The target is a saccharopine dehydrogenase NADP binding domain-containing protein from unclassified Thermoplasmatales.

Target sequence: MTYNVLVLGAGMISKPLVKYLLDHPTFSVTMASRTVSKAEKIINNHNFGTAVEFNITDDKLLEKLISNSDLAVSLLPYIFFSTNVDLTQELTICQL

Starting minibinder: DSEKQLVKVMQAILMAYVLIKDKKLRKEIAEFQKNLEGVTPEEYLEKVKEYAKKEGKENKDLKEVLEEHIKVIEKMIKEFKEEQ

Predicted complex (target, then binder):
């Protein structure tokens, strides 16, 4: 069984998180960022890593990404809990 | 500040590990992490050690999860300092 982890943001601090997750065979990682090229470099073509272009104004995409995930980690300074996200999935928010 | 961001990554790693080892621990771990605002990576490490000692006596699965996390934290602190 694969656990899906959503990572919002592709800043430098996301690299150790994504590397840890992708080194473990049970995780798949989706990195959602405005700077998709940074996410692609971090993922480095890993079969279980996916980079997605994401703008914080796209509430429909955000809801879809969160709903498809078992864990969501926000490393963006201005994203809080979505009103439609079930927090029982242990959402971790990193506020800048 | 990068130290606070590093702690948030450490917290996310713990939550991810809990998902694969014992989902029942999610609420307890979330409660533990709730009051760690503003701590440095070294302070976070000490809090995790204290929690493992206190709560791990009665819960073997929790103790195992936290001991693995301590190893991860120590490695991340070392690598973070080498990049400074």
């Amino acid at each position: 069984m694969t656990y899906n982890v959503l990572v919002l943001g592709a800043g430098m601090i996301s690299k150790p998180l994504v590397k840890y997750l992708l080194d473990h065979p049970t995780f798949s990682v989706t990195m959602a960022s405005r700077t998709v090229s940074k996410a692609e470099k971090i993922i480095n073509n890993h079969n279980f890593g996916t980079a997605v272009e994401f703008n914080i104004t796209d509430d429909k995409l955000l809801e879809k990404l969160i709903s498809n995930s078992d864990l969501a980690v926000s490393l963006l300074p201005y994203i809080f809990f979505s009103t439609n996200v079930d927090l029982t999935q242990e959402l971790t928010i990193c506020q800048l | 500040d990068s130290e606070k961001q590093l702690v948030k990554v450490m917290q996310a790693i713990l939550m991810a590990y809990v998902l694969i080892k014992d989902k029942k621990l999610r609420k307890e771990i979330a409660e533990f992490q709730k009051n760690l605002e503003g701590v440095t990576p070294e302070e976070y490490l000490e809090k995790v050690k204290e929690y493992a000692k206190k709560e791990g006596k009665e819960n073997k699965d929790l103790k195992e999860v936290l001991e693995e996390h301590i190893k991860v934290i120590e490695k991340m602190i070392k690598e973070f300092k080498e990049e400074q």

Every structure and binding outcome described here was predicted by a computer model rather than measured.

Round 1 tried Ala16Asn + Tyr17Phe on the binder's first helix, where Ala16 rested against target Phe27 and Tyr17 grazed target Tyr20. Predicted affinity fell sharply, and the starting design was kept. No reliable binding arrangement emerged, perhaps because polar asparagine is costly to bury against an aromatic ring.

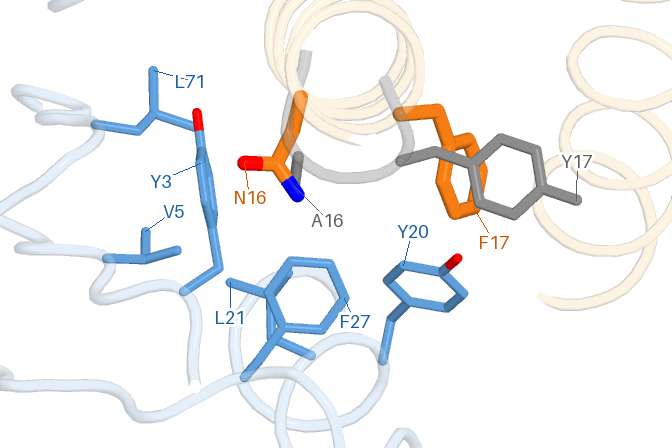
Ala16Asn + Tyr17Phe near target Tyr20 and Phe27, with old side chains gray, new ones orange and target residues blue. Dashes in these pictures mark polar contacts in a single prediction; the text follows the consensus of the predictions, so the two can differ.

Round 2 made Ile20Lys + Arg26Met. Ile20 lay against target Tyr3, His24 and Phe27, while Arg26, on the second helix, met target Glu90. The design ranked lower. Lysine traded target His24 for Thr26, and methionine found no steady partner. A charge may sit poorly among those rings, or the arginine may have been missed.

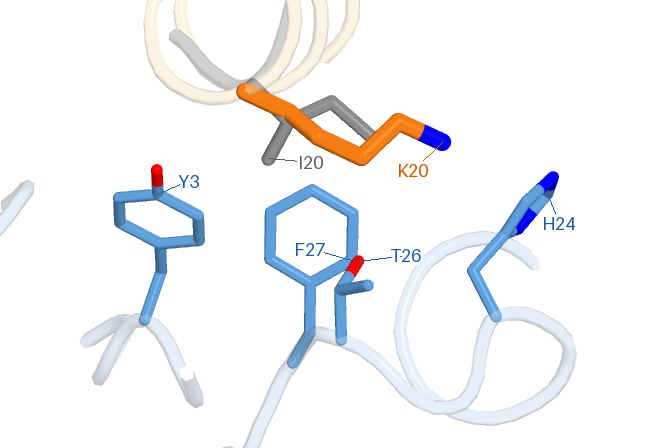
Ile20Lys among target Tyr3, His24, Thr26 and Phe27.

Next came Leu6Ile + Ala16Thr, at residues touching target Ile13 and Phe27 respectively. This pair ranked far lower. Isoleucine only brushed Ile13, and although threonine added target Leu21 and Leu71, binder Ala12 lost target Leu17. A branched side chain at 16 may disturb how the helix sits.

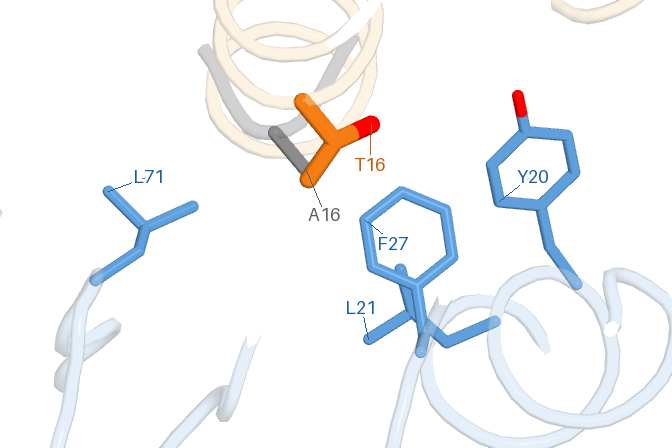
Ala16Thr beside target Leu21, Phe27 and Leu71.

In round 4, Leu6Asp + Lys8Gly replaced the leucine on target Ile13 and a lysine that skimmed target Cys94. Predicted affinity held about level, and the swaps were not kept. Aspartate grazed Ile13 and glycine grazed target Leu96. Tolerance of such drastic changes suggests that both positions are peripheral.

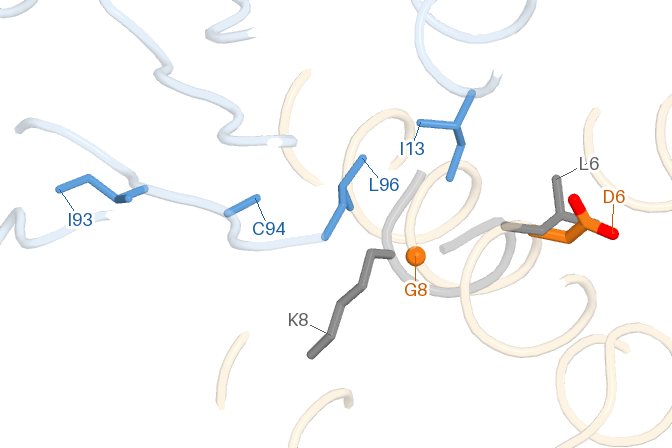
Leu6Asp + Lys8Gly near target Ile13, Cys94 and Leu96.

Val9His + Met76Leu followed. Val9 sat against target Ile13 and Leu17, and Met76, on the fourth helix, against target Pro16. Predicted affinity fell steeply. Histidine hydrogen-bonded to the Ile13 backbone and touched target Leu17 and Leu96, while leucine made no lasting contact. The bond may not have repaid burying a polar ring and giving up the methionine's packing.

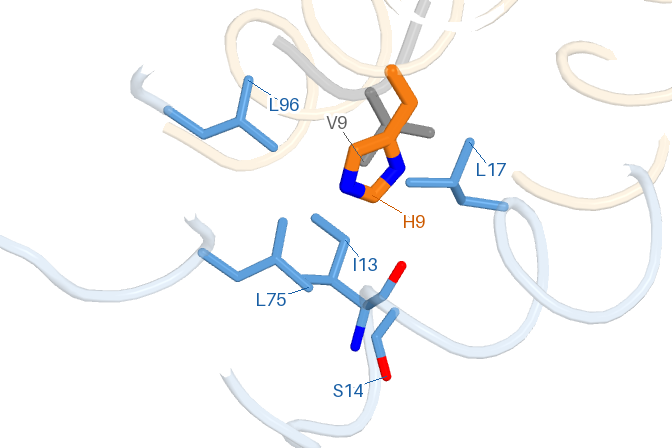
Val9His with target Ile13, Leu17 and Leu96.

Round 6, Ala16Pro + Ala30Gly, changed the alanine on target Phe27 and a second-helix alanine with no steady target contact. It ranked lower. The binder shifted, with proline also reaching target Leu21 and Leu71. Proline and glycine both tend to destabilize helices, which could explain the loss.

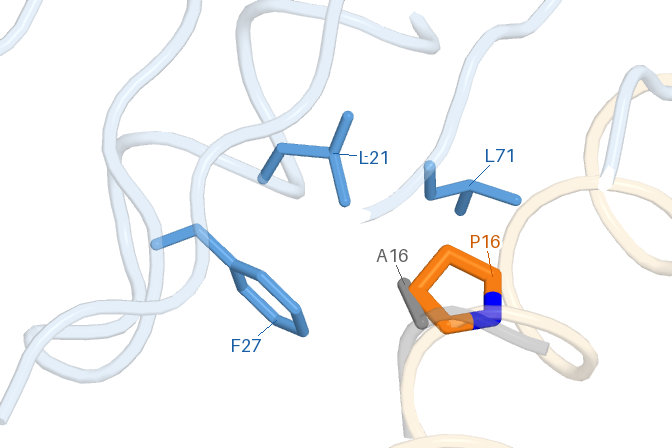
Ala16Pro beside target Leu21, Phe27 and Leu71.

Val9Ala + Ala16Thr then shrank the valine on target Ile13 and Leu17 and enlarged the alanine on target Phe27. Predicted affinity fell. The binder moved, leaving Ala9 on target Pro16 alone, while threonine added target Leu71. Lost packing at 9 and crowding at 16 are both plausible causes.

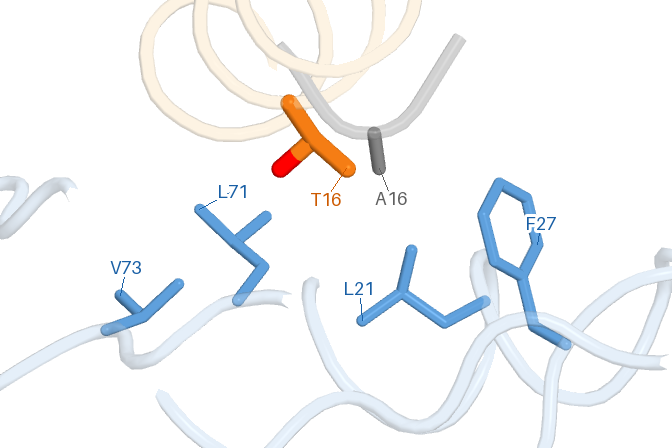
Ala16Thr near target Phe27, Leu71 and Val73.

Round 8 combined Ala16Arg + Lys23Glu, at residues contacting target Phe27 and Tyr3 respectively. The result ranked far lower and could not be placed reliably on the target. A long, charged arginine probably fits badly where a methyl group sat, though the charge reversal at 23 may have contributed.

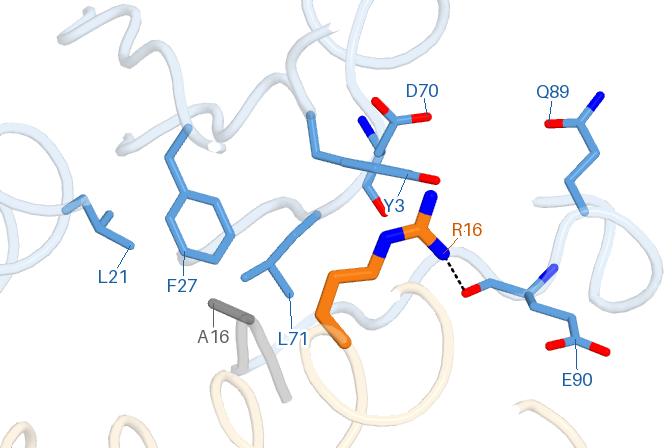
Ala16Arg with target Tyr3, Phe27 and Leu71.

Leu19Lys + Lys23Glu came in round 9. Both old residues leaned on target Tyr3, and Leu19 also met target Asp70. The design ranked lower. As the binder shifted, Lys19 kept only Tyr3 and Glu23 had no stable partner, suggesting that packing around this tyrosine had thinned.

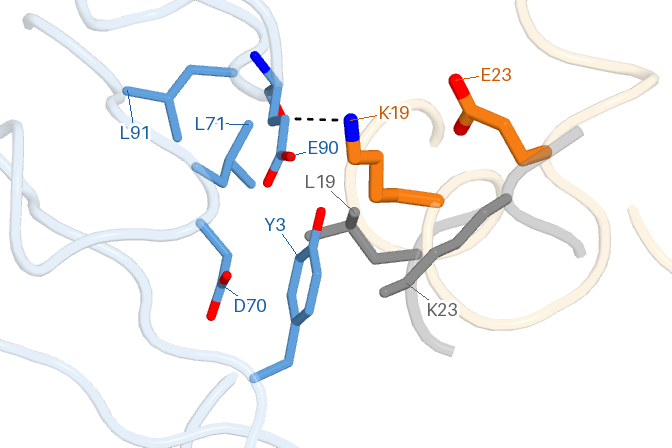
Leu19Lys + Lys23Glu near target Tyr3 and Asp70.

Round 10 tried Gln5Ile + Ala30Glu, where Gln5 touched target Ile13 and Ala30 had no regular partner. Predicted affinity fell. Isoleucine stayed on Ile13 and glutamate brushed target Thr92. The binder moved, its Ile20 leaving target His24 and its Arg26 trading target Glu90 for a hydrogen bond to Thr92. These mixed changes offer no clear explanation.

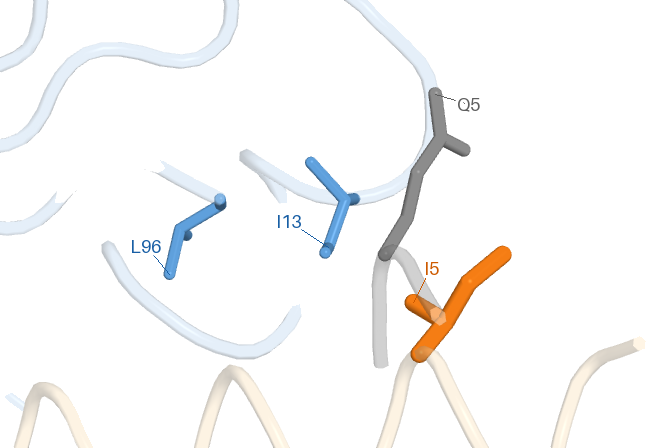
Gln5Ile with target Ile13 and Leu96.

Gln5Tyr + Met15Trp put aromatic rings at positions facing target Ile13 and Leu71 respectively. This design ranked lower. Both contacts survived, and tryptophan added target Thr92 and Cys94, but binder Ile20 and Arg26 lost target His24 and Glu90. The added bulk may have loosened the fit elsewhere.

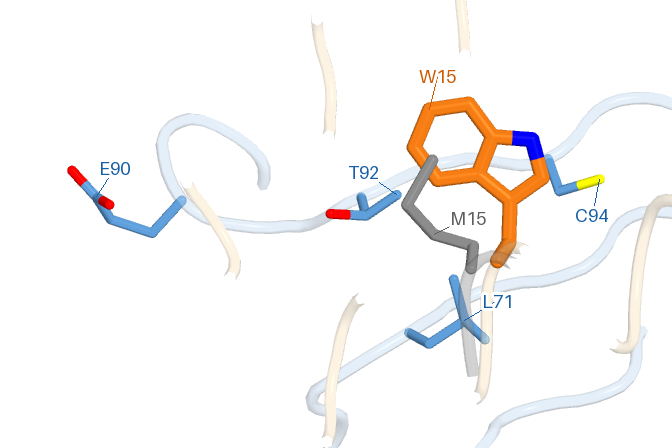
Met15Trp beside target Leu71, Thr92 and Cys94.

In round 12, Leu19Trp + Arg26Tyr replaced the leucine on target Tyr3 and Asp70 and the arginine on target Glu90. Predicted affinity fell a long way. No dependable complex was modelled, so crowding by the large rings is only a guess.

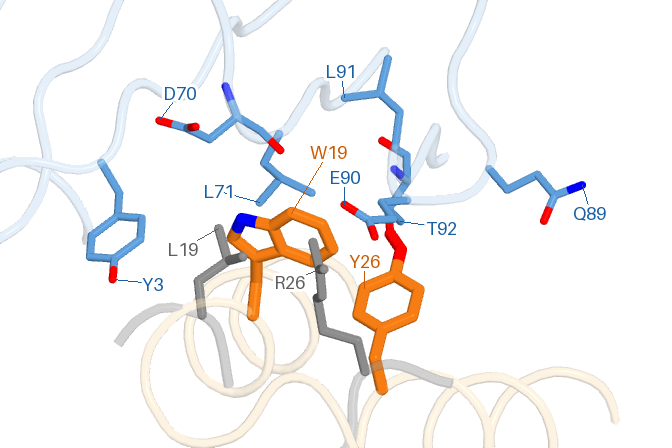
Leu19Trp + Arg26Tyr near target Tyr3, Asp70 and Glu90.

Leu6Phe + Leu19Gln changed one leucine on target Ile13 and another on target Tyr3 and Asp70. The pair ranked lower. Phenylalanine only skimmed target Ile13 and Pro16, while glutamine hydrogen-bonded to Tyr3. That bond may have been a poor trade for leucine's nonpolar surface.

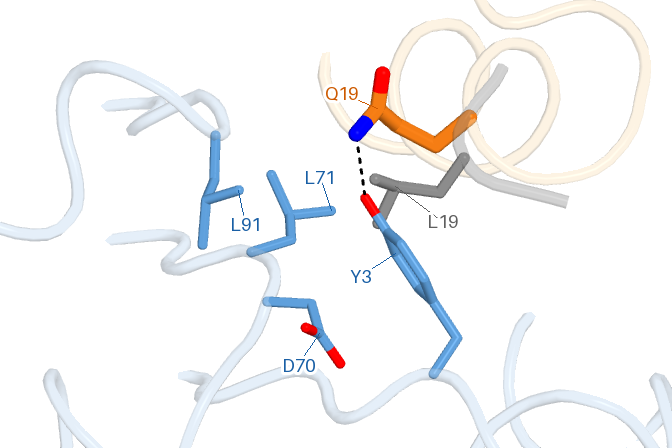
Leu19Gln with target Tyr3, Asp70 and Leu71.

Round 14, still working from the starting design, made Ala12Ile + Asn35Lys. Ala12 touched target Leu17 and Val73, while Asn35, on the second helix, had no steady target contact. Predicted affinity rose, and this became the best design so far. Isoleucine kept alanine's partners and reached target Leu96, while Lys35 stayed off the interface. The binder resettled, bringing its Tyr17 onto target His24 and Phe27 and its Lys75 onto target Tyr20. Isoleucine plausibly filled hydrophobic space that alanine left empty, although this round did not separate the swaps.

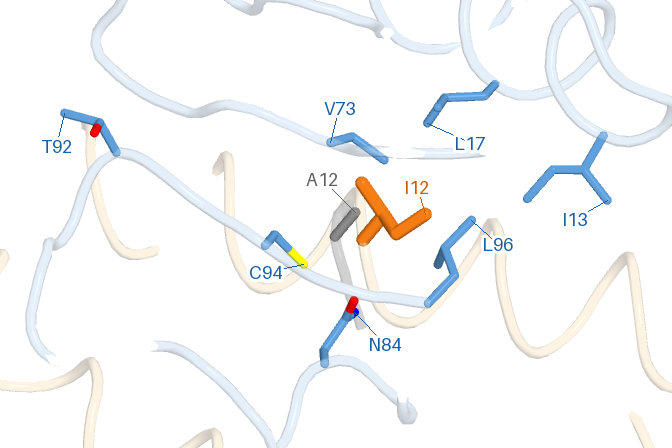
Ala12Ile among target Leu17, Val73 and Leu96.

From that new design, Ile12Ala + Ile29Val trimmed the isoleucine on target Leu17, Val73 and Leu96, along with one that had no consistent target contact. It ranked lower. Ala12 held only Val73, and the recent gains at binder Tyr17 and Lys75 disappeared. Since Lys35 remained, this supports a role for bulk at 12, with the swap at 29 leaving some doubt.

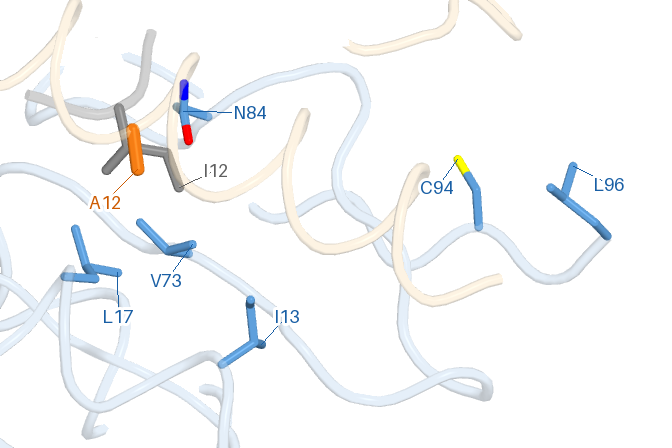
Ile12Ala near target Leu17, Val73 and Leu96.

Round 16 tried Val9Phe + Arg26Met. Val9 now lay against target Ile13, Pro16 and Leu17, while Arg26 touched target Leu91 and hydrogen-bonded to the backbone of target Glu90. Predicted affinity fell sharply. Phenylalanine lost Ile13, methionine made only glancing contacts, and the binder shifted. The ring may be too large for this spot, and methionine's side chain cannot donate arginine's hydrogen bond.

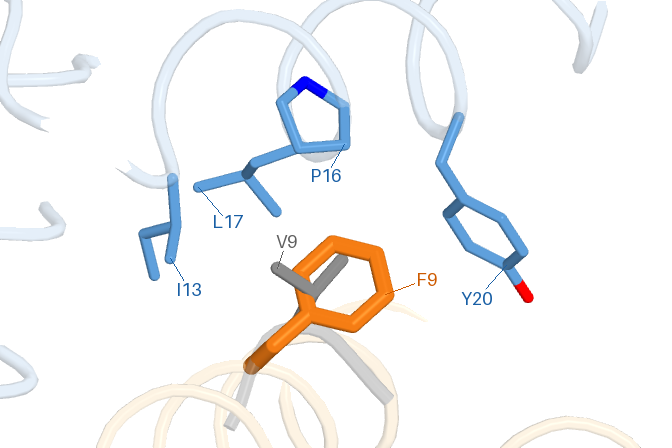
Val9Phe beside target Ile13, Pro16 and Leu17.

Ile12Val + Leu19Lys altered the isoleucine on target Leu17, Val73 and Leu96 and the leucine now on target Tyr3 and Leu71. It ranked below the best design so far. Valine touched only target Cys94, and lysine hydrogen-bonded to the target backbone at Asp70 and Glu90. Again, polar bonds seemed not to make up for lost hydrophobic packing.

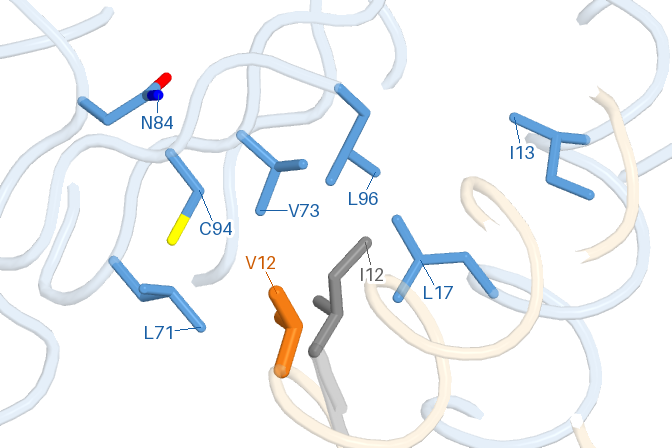
Ile12Val with target Leu17, Val73 and Cys94.

Round 18 introduced Ile20Trp + Ala30Phe. Ile20 rested on target Tyr3, Thr26 and Phe27, while Ala30 had no steady partner on the target. The design ranked higher, and both swaps were kept. Tryptophan met the same residues, and Phe30 stayed off the interface. The broad indole ring may cover this aromatic patch better, though phenylalanine could also have helped within the binder.

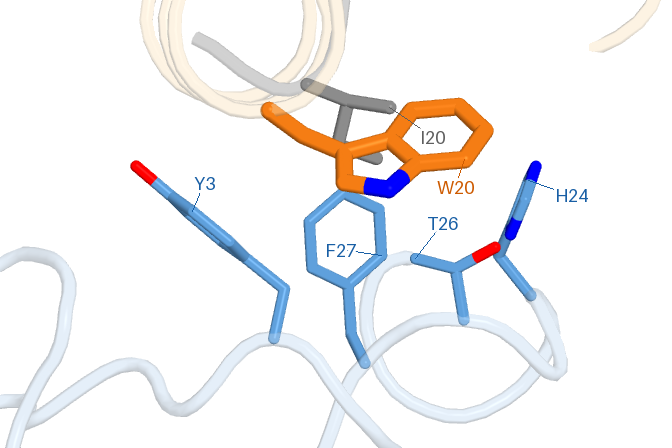
Ile20Trp among target Tyr3, Thr26 and Phe27.

That design was the best overall. Carrying Ala12Ile + Ile20Trp + Ala30Phe + Asn35Lys, it ranked far higher than the start, and its interface was predicted with confidence.

Final minibinder: DSEKQLVKVMQIILMAYVLWKDKKLRKEIFEFQKKLEGVTPEEYLEKVKEYAKKEGKENKDLKEVLEEHIKVIEKMIKEFKEEQ

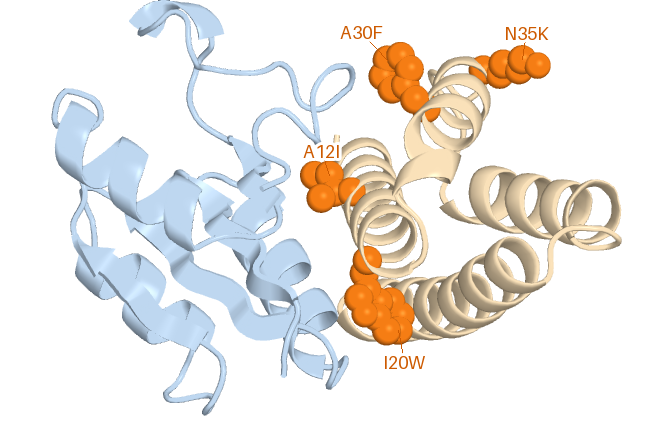
The final complex, with the target pale blue, the binder pale orange and side chains that differ from the start as orange spheres.

For this target, the predictions favor a hydrophobic face on the binder's first helix, with each side chain sized to its spot. That means valine at 9 against target Ile13, Pro16 and Leu17, isoleucine at 12 against target Leu17, Val73 and Leu91, and a small alanine at 16 against target Phe27. Further along, they favor leucine at 19 by target Leu71 and tryptophan at 20 over target Tyr3, Thr26 and Phe27. Binder Met15 and Tyr17 flank this face. On the fourth helix, Met76 meets target Tyr20, while Lys75 and Glu79 form modelled salt bridges with target Asp23 and Lys19.

Because the swaps came in pairs, single-position preferences remain inferences. Still, the predictions argue against enlarging 16, shrinking 9 or 12, putting rings at 9, 15 or 19, or replacing Arg26. They also disfavor polar or charged side chains at 9, 16, 19 and 20, even where one gains a hydrogen bond.